The target was a HesB/YadR/YfhF family protein from Bacillaceae: MTIKIDQEAFKWFEREFDTPKPFHIRLYPQYAGFGDKNKGYSLAFSLETPAIAAEQQIIDGITFYVESNDTWFFNETDVEIKYSDTAGEIFTKYNEHH

The starting antibody Fv (chains numbered sequentially, H: for heavy and L: for light, with target residues left unprefixed) was: VH: QVQLVQSGAEVRKPGASTKVSCKASGYTFTSYNMHWVRQAPGQGLEWMGIIYLDDDRKTYAQKLQGRVTMTRDTSTSTVYMELSSLRSEDTAVYYCARVLSPSPEYPGVLAYWGQGTLVTVSS VL: QSVLTQPSSVSGTPGQRVTISCSGSSSYIGRMDVNWYQQLPGTAPKLLIYGNDERPSGVPDRFSGSKSGTSASLAISGLQSEDEADYYCAARGYYVNRGVFGGGTKLTVL

The predicted pose of the binder on its target:
């Protein structure tokens, strides 16, 4: 798997994680289930120090990484993090490997 | 009964460090995450970070990154918050706070609070 | 400045109903639960409302919470002199694992 951060999404991370570089952002599955019957995981981002990274991408002093214990969420896919001007926030896209 | 008992007030000089303890009792220590929150005199609450007591993960507020360290001692059911390179604006009451539930449905709900520890940074 | 916006003060007279607002972005209010804390003078904060509208054991039912869109509200009915305190809304980011508090609202009971 790979992690790709679009330029506008990267600017969003710089604004949201307003801290001196360099730093590390963990991509991880968070529980996002709502209501009794809709349980699931969505991608979240945390300012954390890597323990055992399985994948990482370094862009302009920010390391975006996935821990080895979390690789189950990504399977054999590439993760693309994009920005929506309409929503004013990021969103994720998963692309299968073939 | 859940109790969080913090260490006593401290006075420190700029550039020093402080380490505040929070001893937990009345529950299974490693089952619940612990947060730290501070409040400068006359100001509001400021979230500082969280320590996950099951696997010792930590995440800190962006403005404190590099100066704050949270640790645990499971043998004494105690969490610690250490803040280094102290400045006068770090003068505050520091609180430990335990989450309501181990369930992920209510993340960051702070149900139980320590009594607070005043740290004064004065030259 | 605070990510969550609250009025700096509100006031009411005993027996009245007052509301305290909390607004923020979709990432903090719209998509996440809002919690409320009461802080009496000289004391640690106390959980008052969680999950937008849930009361923990021991909190009177005259305290209620609600949320609509990117705005949350704490309502206090039957206002009493002991309700004079600071009130904070709080949330966690949907994408960013970060807690935030509103700036706080001082409630004065006249």
């Amino acid at each position: 798997m790979t992690i790709k951060i679009d330029q506008e999404a990267f600017k969003w991370f710089e604004r949201e994680f307003d801290t001196p570089k360099p730093f590390h952002i963990r991509l991880y599955p968070q529980y996002a289930g709502f209501g009794d019957k809709n349980k699931g995981y969505s991608l979240a981002f945390s300012l954390e120090t890597p323990a055992i990274a399985a994948e990482q991408q370094i862009i302009d002093g920010i390391t975006f990484y996935v821990e080895s214990n979390d690789t189950w969420f990504f399977n054999e896919t590439d993760v693309e993090i994009k920005y929506s001007d309409t929503a004013g926030e990021i969103f994720t896209k998963y692309n299968e490997h073939h | 009964q859940v109790q969080l008992v913090q260490s006593g007030a401290e006075v420190r000089k700029p550039g020093a460090s402080t380490k505040v303890s929070c001893k937990a009792s009345g529950y299974t220590f490693t089952s619940y995450n612990m947060h730290w929150v501070r409040q400068a005199p006359g100001q509001g609450l400021e979230w500082m970070g969280i320590i996950y007591l099951d696997d010792d993960r930590k995440t800190y507020a962006q403005k404190l990154q590099g100066r704050v360290t949270m640790t645990r001692d499971t043998s004494t059911s105690t969490v610690y918050m250490e803040l280094s390179s102290l400045r006068s604006e770090d003068t505050a009451v520091y609180y430990c706070a335990r989450v309501l539930s181990p369930s992920p449905e209510y993340p960051g709900v702070l149900a139980y609070w320590g009594q607070g520890t005043l740290v004064t940074v004065s030259s | 400045q605070s990510v969550l916006t609250q009025p700096s003060s509100v006031s009411g007279t005993p027996g009245q109903r007052v509301t305290i607002s909390c607004s923020g972005s979709s990432s903090y209010i719209g998509r996440m639960d809002v919690n409320w804390y009461q802080q009496l003078p000289g004391t640690a904060p106390k959980l008052l409302i969680y999950g937008n509208d849930e009361r923990p054991s021991g909190v009177p039912d005259r305290f209620s919470g609600s949320k609509s869109g990117t705005s949350a509200s704490l309502a206090i009915s039957g206002l009493q002199s002991e309700d004079e305190a600071d009130y904070y809304c709080a949330a966690r980011g949907y994408y960013v694992n970060r807690g935030v508090f509103g700036g706080g609202t001082k409630l004065t009971v006249l």

All structures and binding effects described here were computed, and none were measured.

## Step 1: H:D55N and H:P107E

Together, H:D55N in CDR-H2 and H:P107E in CDR-H3 were predicted to boost binding. Neither position held a lasting contact before or after, so any benefit was presumably indirect. Elsewhere, L:Y95 traded its packing against F45 for contacts with W12 and E89, while L:S27 lost its hydrogen bond to E89. Both changes were kept, making this design the reference against which later changes were judged.

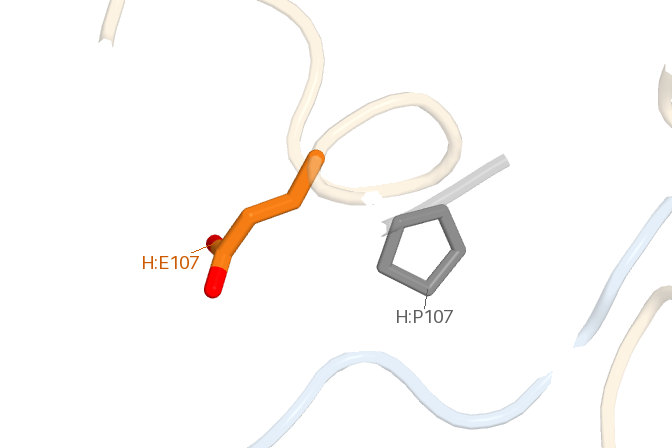
H:P107E is shown with the old side chain in gray and the new one in orange; target residues, blue in these close-ups, are too distant to appear. In every panel, a dashed line is a polar contact in that particular model; the text counts only contacts that most of the models share.

## Step 2: L:N97P

With L:N97P in CDR-L3, computed binding went up. The asparagine had rested against Y28 and S46, hydrogen bonded to S46 and paired its backbone with that of F45. Proline, which has no backbone NH to donate, gave up these contacts and settled against Q30 and A44. Its ring may have suited the small, nonpolar A44 and stiffened the loop, outweighing the lost hydrogen bonds. This became the reference.

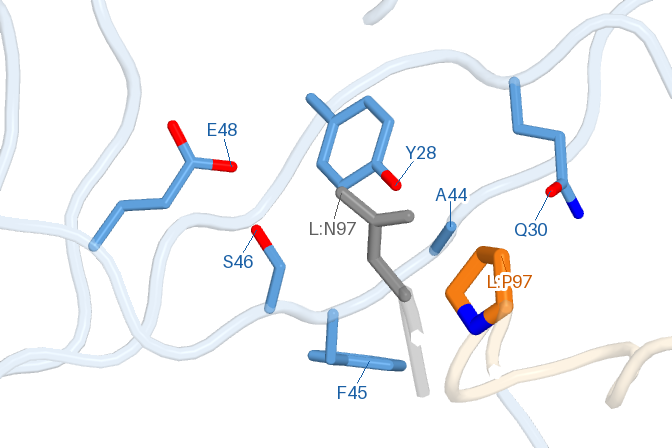
L:N97P is shown with target residues Y28, Q30, A44, F45 and S46.

## Step 3: H:D56G

H:D56G in CDR-H2 was predicted to be tolerated, with no clear gain. Neither residue engaged the target, suggesting that the interface did not need this acidic side chain. The reference stayed as it was.

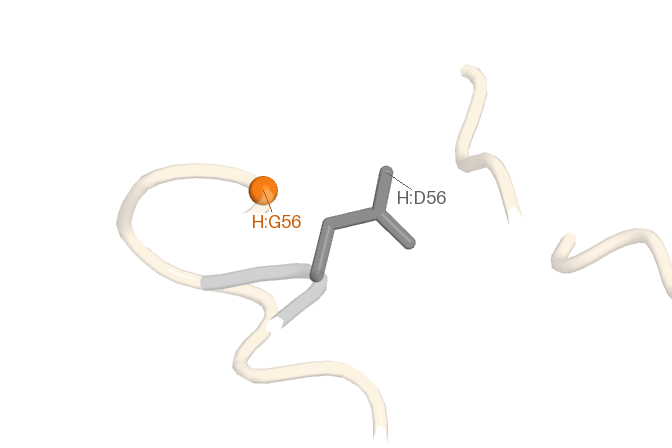
H:D56G is shown with no target residue in range.

## Step 4: L:G93T, L:V96F and L:R98M

The predicted effect of L:G93T, L:V96F and L:R98M, all in CDR-L3, was strongly negative. In the reference, L:V96 nestled against W12, E16 and F17, and L:R98 formed a salt bridge with the helix residue E16. Methionine cannot supply that charge, phenylalanine may have been too bulky, and threonine restricts a backbone more than glycine does. These remained guesses, because the variant could not be placed reliably on the target. It was discarded.

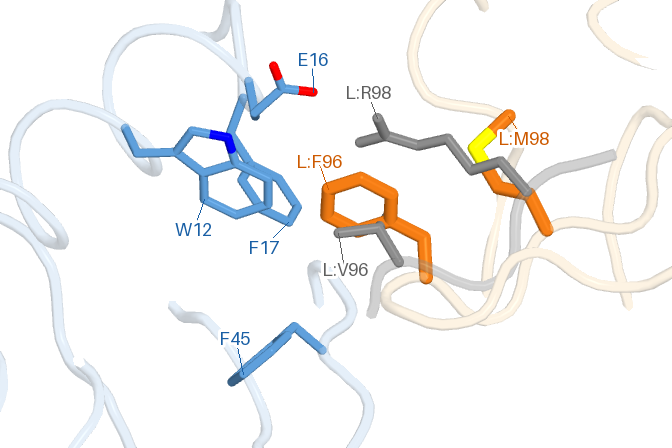
L:V96F and L:R98M are shown with target residues W12, E16, F17 and F45.

## Step 5: L:S27A, L:G93E and L:Y94A

Combining L:S27A in CDR-L1 with L:G93E and L:Y94A was expected to hurt badly. Alanine at L:27 lacked the hydroxyl that had bonded to E89. The new L:E93 put a negative charge near the acidic E16. Trimming L:Y94 removed its packing with A32 and S42, and its backbone bond to Q30 also went. Any of these could have contributed, and none of the changes was kept.

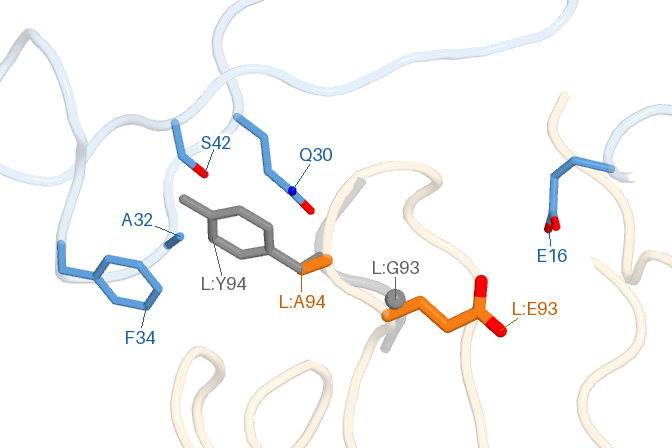
L:Y94A and L:G93E are shown with target residues E16, Q30, A32 and S42.

## Step 6: H:R57D, L:S27N and L:R92L

Computed binding fell sharply with H:R57D, L:S27N and L:R92L. H:R57 in CDR-H2 had formed a salt bridge with E48, despite lying near the positive R26. Aspartate, shorter and charged like E48, found no partner. L:N27 lay against W12 instead of bonding to E89, and leucine at L:92 in CDR-L3 swapped a hydrogen bond to Q30 for nonpolar contact with F34. With three polar links gone, the antibody sat differently on the target. The reference was retained.

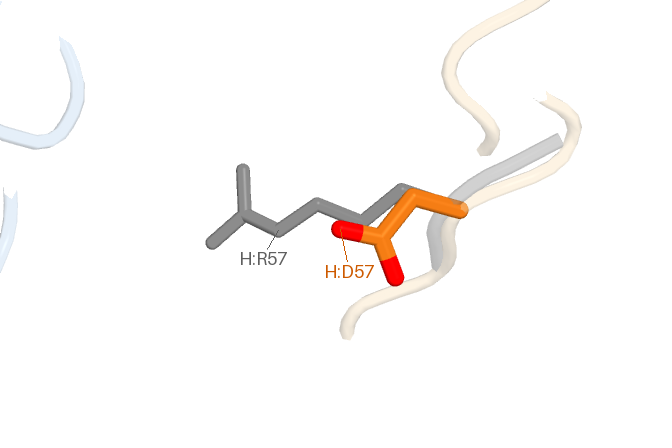
H:R57D is shown with the old binder overlaid on the new pose and no target residue in range.

## Step 7: H:Y106F

For H:Y106F in CDR-H3, the predicted effect was neutral. Neither ring made a lasting contact, so the tyrosine hydroxyl apparently offered the target nothing. The change was not adopted.

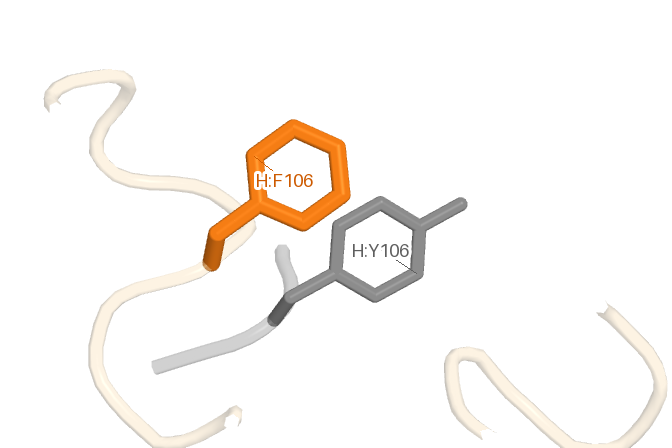
H:Y106F is shown with no target residue in range.

## Step 8: L:S27P, L:E54D and L:Y94R

L:S27P, L:E54D and L:Y94R were together predicted to diminish binding. Proline still touched E89 but could not donate a hydrogen bond, while L:54 in CDR-L2 stayed clear of the target. Arginine at L:94 gave up the tyrosine's packing and the backbone bond to Q30, instead lying against F34 and bonding to S42 and the L43 backbone. The new bonds apparently did not make up for the losses, and the set was dropped.

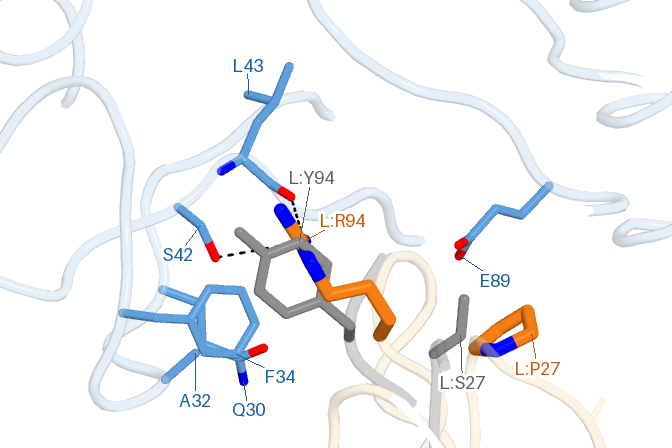
L:Y94R and L:S27P are shown with target residues Q30, F34, S42, L43 and E89.

## Step 9: H:E105S, L:G93V and L:Y95L

The trio H:E105S, L:G93V and L:Y95L was predicted to be very damaging. Serine only grazed Y31, which the longer H:E105 had leaned on. Leucine at L:95 preserved the backbone pairing with F45 and the packing against F45 and I90, but had no hydroxyl for the I90 backbone. Valine brought a branched side chain to L:93, perhaps distorting CDR-L3: the pose moved, and L:Y94 and L:V96 lost contact with S42 and W12, respectively. The reference stood.

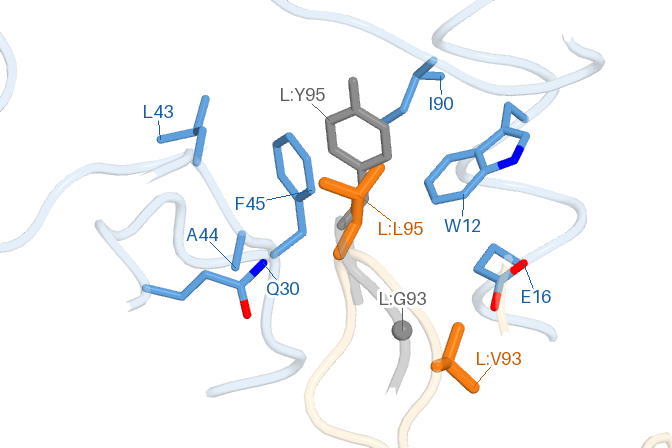
L:Y95L and L:G93V are shown with target residues W12, E16, F45 and I90.

## Step 10: L:D33F, L:R92Y and L:Y94S

L:D33F in CDR-L1, joined by L:R92Y and L:Y94S, sent computed binding steeply down. Where aspartate had only brushed F34, phenylalanine rested against A32 and G33. However, L:92 and L:94 both lost their hydrogen bonds to Q30, and serine was too small to reproduce the packing of L:Y94. The added nonpolar contact seemed a poor exchange, and the changes were discarded.

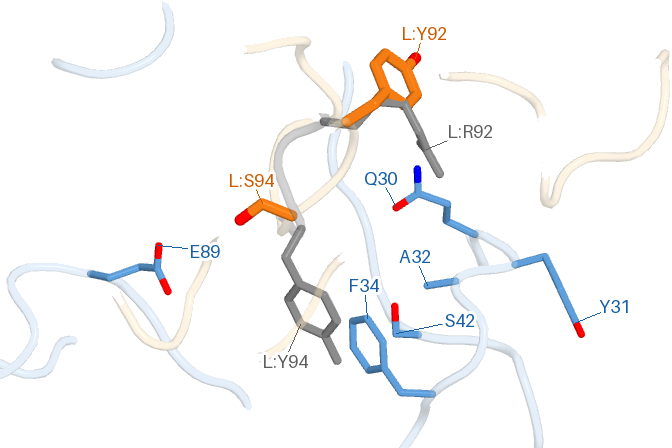
L:Y94S and L:R92Y are shown with target residues Q30, A32 and S42.

## Step 11: H:E105D, L:M32G and L:Y94L

The predicted effect of H:E105D, L:M32G and L:Y94L was also strongly negative. The shorter aspartate left Y31, and glycine at L:32 in CDR-L1 removed a faint contact with Q30. Leucine at L:94 kept the backbone bond to Q30 but not the packing with A32 and S42. All three side chains were smaller, which may have left the interface underfilled. None was carried forward.

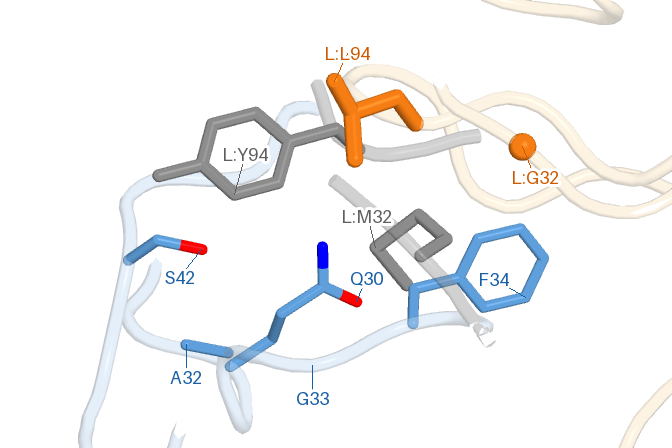
L:Y94L and L:M32G are shown with target residues Q30, A32 and S42.

## Step 12: H:G108R

H:G108R in CDR-H3 left computed binding about level. The arginine just reached Q30, where glycine had made no contact. Q30 gained a hydrogen bond from H:E107 and lost one from L:Y94, possibly an even trade. The reference did not change.

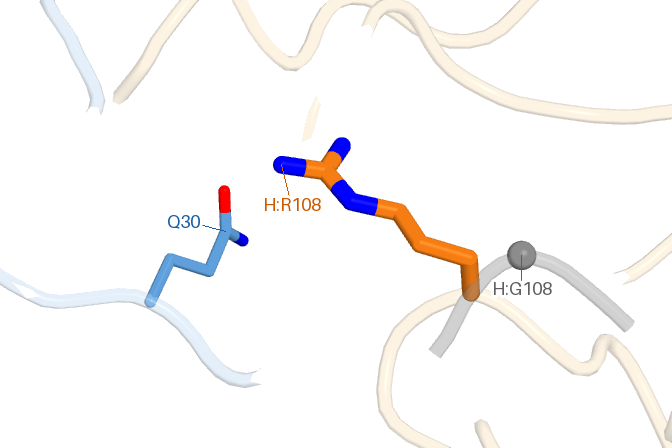
H:G108R is shown with target residue Q30.

## Step 13: L:D33E

L:D33E was expected neither to help nor to hurt. It preserved the negative charge and lost only a marginal touch on F34, which probably mattered little. The aspartate stayed.

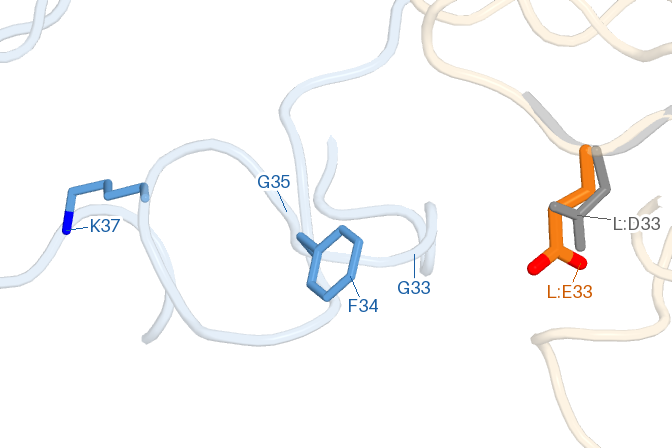
L:D33E is shown with target residues G33, F34, G35 and K37.

## Step 14: L:R92Y

On its own, L:R92Y was predicted to be damaging. The arginine had hydrogen bonded to Q30, whereas tyrosine found no stable partner. L:Y94 also lost its bond to Q30 and H:E105 came off Y31, though CDR-L1 gained bonds to E89 and E16. A long, flexible hydrogen bond donor appeared to suit this spot better than a rigid ring, so arginine remained.

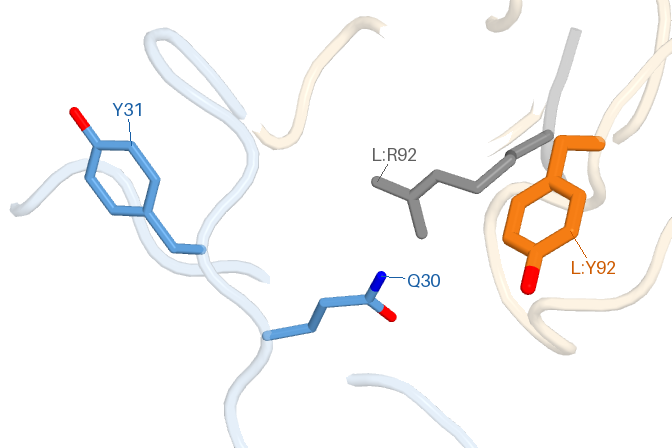
L:R92Y is shown with target residues Q30 and Y31.

## Step 15: H:N33Y, L:R92Q and L:P97N

Computed binding went down with H:N33Y, L:R92Q and L:P97N. H:33 in CDR-H1 stayed out of contact. Glutamine at L:92, though polar, did not maintain the bond to Q30, perhaps being too short. Asparagine at L:97 recovered its original contacts with Y28, F45 and S46, but step 2 had already favored proline there. The set was rejected.

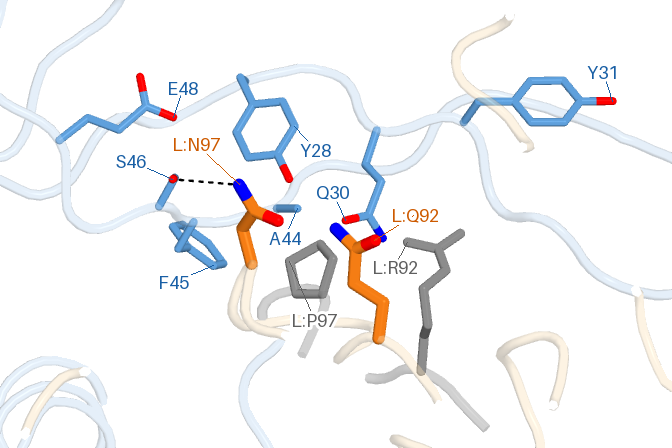
L:P97N and L:R92Q are shown with target residues Y28, Q30, A44, F45 and S46.

## Step 16: H:S103D, H:G108R and L:M32I

H:S103D, H:G108R and L:M32I were jointly predicted to be advantageous. Neither CDR-H3 position held a lasting contact, and L:32 merely exchanged a light touch on Q30 for one on F34. L:R31 regained a salt bridge with E89, while L:R92 and L:Y94 lost their hydrogen bonds to Q30. These contacts did not clearly explain the gain. H:G108R had been neutral alone, so the benefit probably needed at least one of its companions. All three entered the new reference.

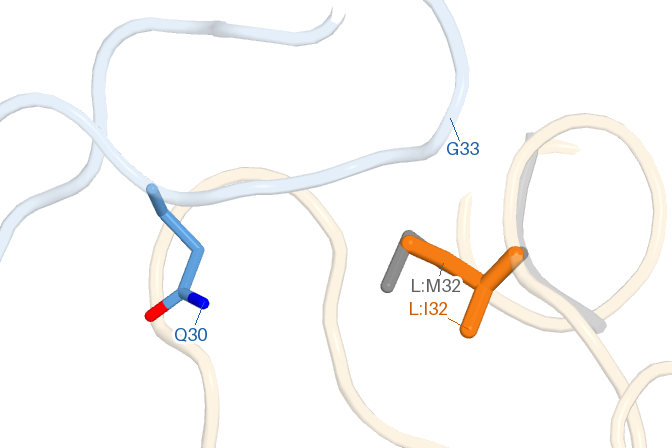
L:M32I is shown with target residues Q30 and G33.

## Step 17: H:R57I, H:P104G and L:Y94F

H:R57I, H:P104G and L:Y94F were expected to hurt severely. Isoleucine could not replace the salt bridge to E48, and glycine lacked the ring that H:P104 in CDR-H3 had set against Y31. Phenylalanine at L:94 made a backbone bond to Q30 but lost contact with S42. The antibody shifted, and L:R92 lost the hydrogen bond it had been making to the Y31 backbone. The reference was kept.

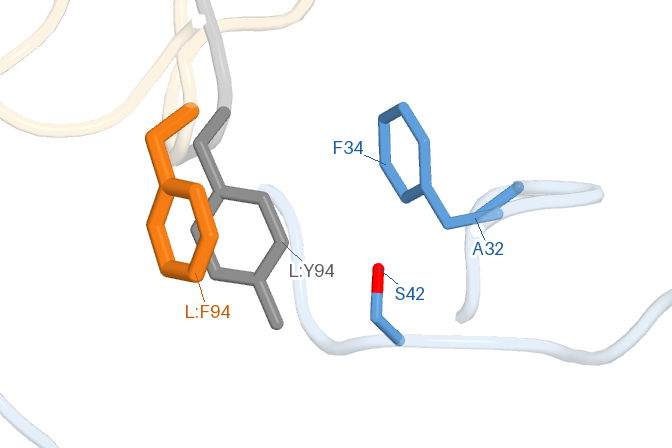
L:Y94F is shown with target residues A32, F34 and S42.

## Step 18: H:R57I, L:Y94Q and L:R98K

Combining H:R57I with L:Y94Q and L:R98K was predicted to diminish binding greatly. The E48 salt bridge vanished again, and glutamine at L:94 left S42. Lysine kept the positive charge at L:98 yet only skimmed E16, suggesting that arginine's reach and multiple donors mattered. The pose moved, and the framework residues H:Q62 and H:Q65 let go of D18 and L47. These changes were dropped.

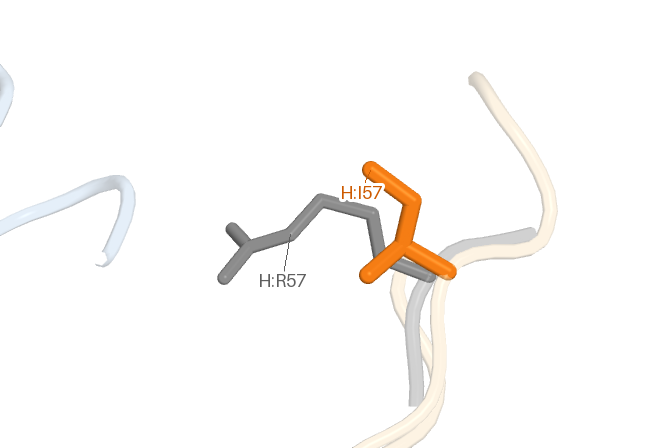
H:R57I is shown with the old binder overlaid on the new pose and no target residue in range.

## The final design

The best design came from step 16 and carried H:D55N, H:S103D, H:P107E, H:G108R, L:M32I and L:N97P. Its interface was modelled with confidence, and its predicted binding was far better than at the start.

Final sequence: VH: QVQLVQSGAEVRKPGASTKVSCKASGYTFTSYNMHWVRQAPGQGLEWMGIIYLDNDRKTYAQKLQGRVTMTRDTSTSTVYMELSSLRSEDTAVYYCARVLSPDPEYERVLAYWGQGTLVTVSS VL: QSVLTQPSSVSGTPGQRVTISCSGSSSYIGRIDVNWYQQLPGTAPKLLIYGNDERPSGVPDRFSGSKSGTSASLAISGLQSEDEADYYCAARGYYVPRGVFGGGTKLTVL

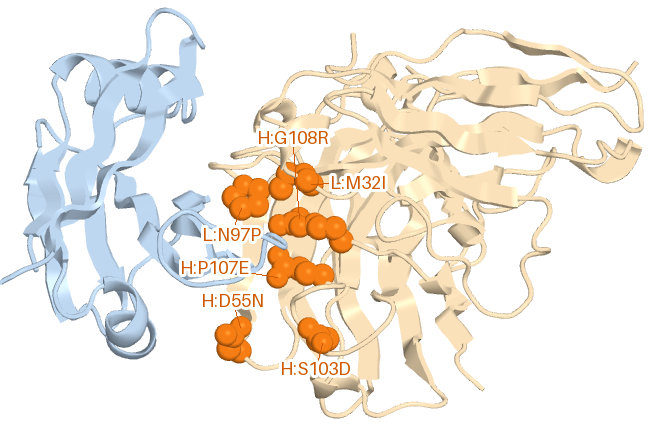
The final complex is shown with the target in pale blue, the binder in pale orange and the side chains that differ from the start as orange spheres.

## What the target wanted

The predictions favored an interface centered on CDR-L3. L:Y95 paired its backbone with F45 and laid its ring against F45, I90 and F91. The compact, nonpolar L:V96 fitted against W12, E16 and F17, and proline at L:97 sat on A44. L:92 did best as arginine, reaching Q30 and the Y31 backbone. Tyrosine at L:94 and glycine at L:93 looked worth keeping, since every design replacing either fared worse.

Around this core, the predictions favored arginines facing the target's glutamates: H:R57 at E48, L:R98 at E16 and L:R31 at E89, supported by the L:S27 hydroxyl. The ring of H:P104 supplied packing against Y31.

The predictions argued against removing those positive charges, placing an acid near E16, shrinking L:Y94 or putting tyrosine at L:92. Only the last was tested alone, so the other warnings were inferred from combinations. Apart from L:N97P, the predicted gains came from positions with little or no direct contact, which made the edges of the interface the more promising place to vary.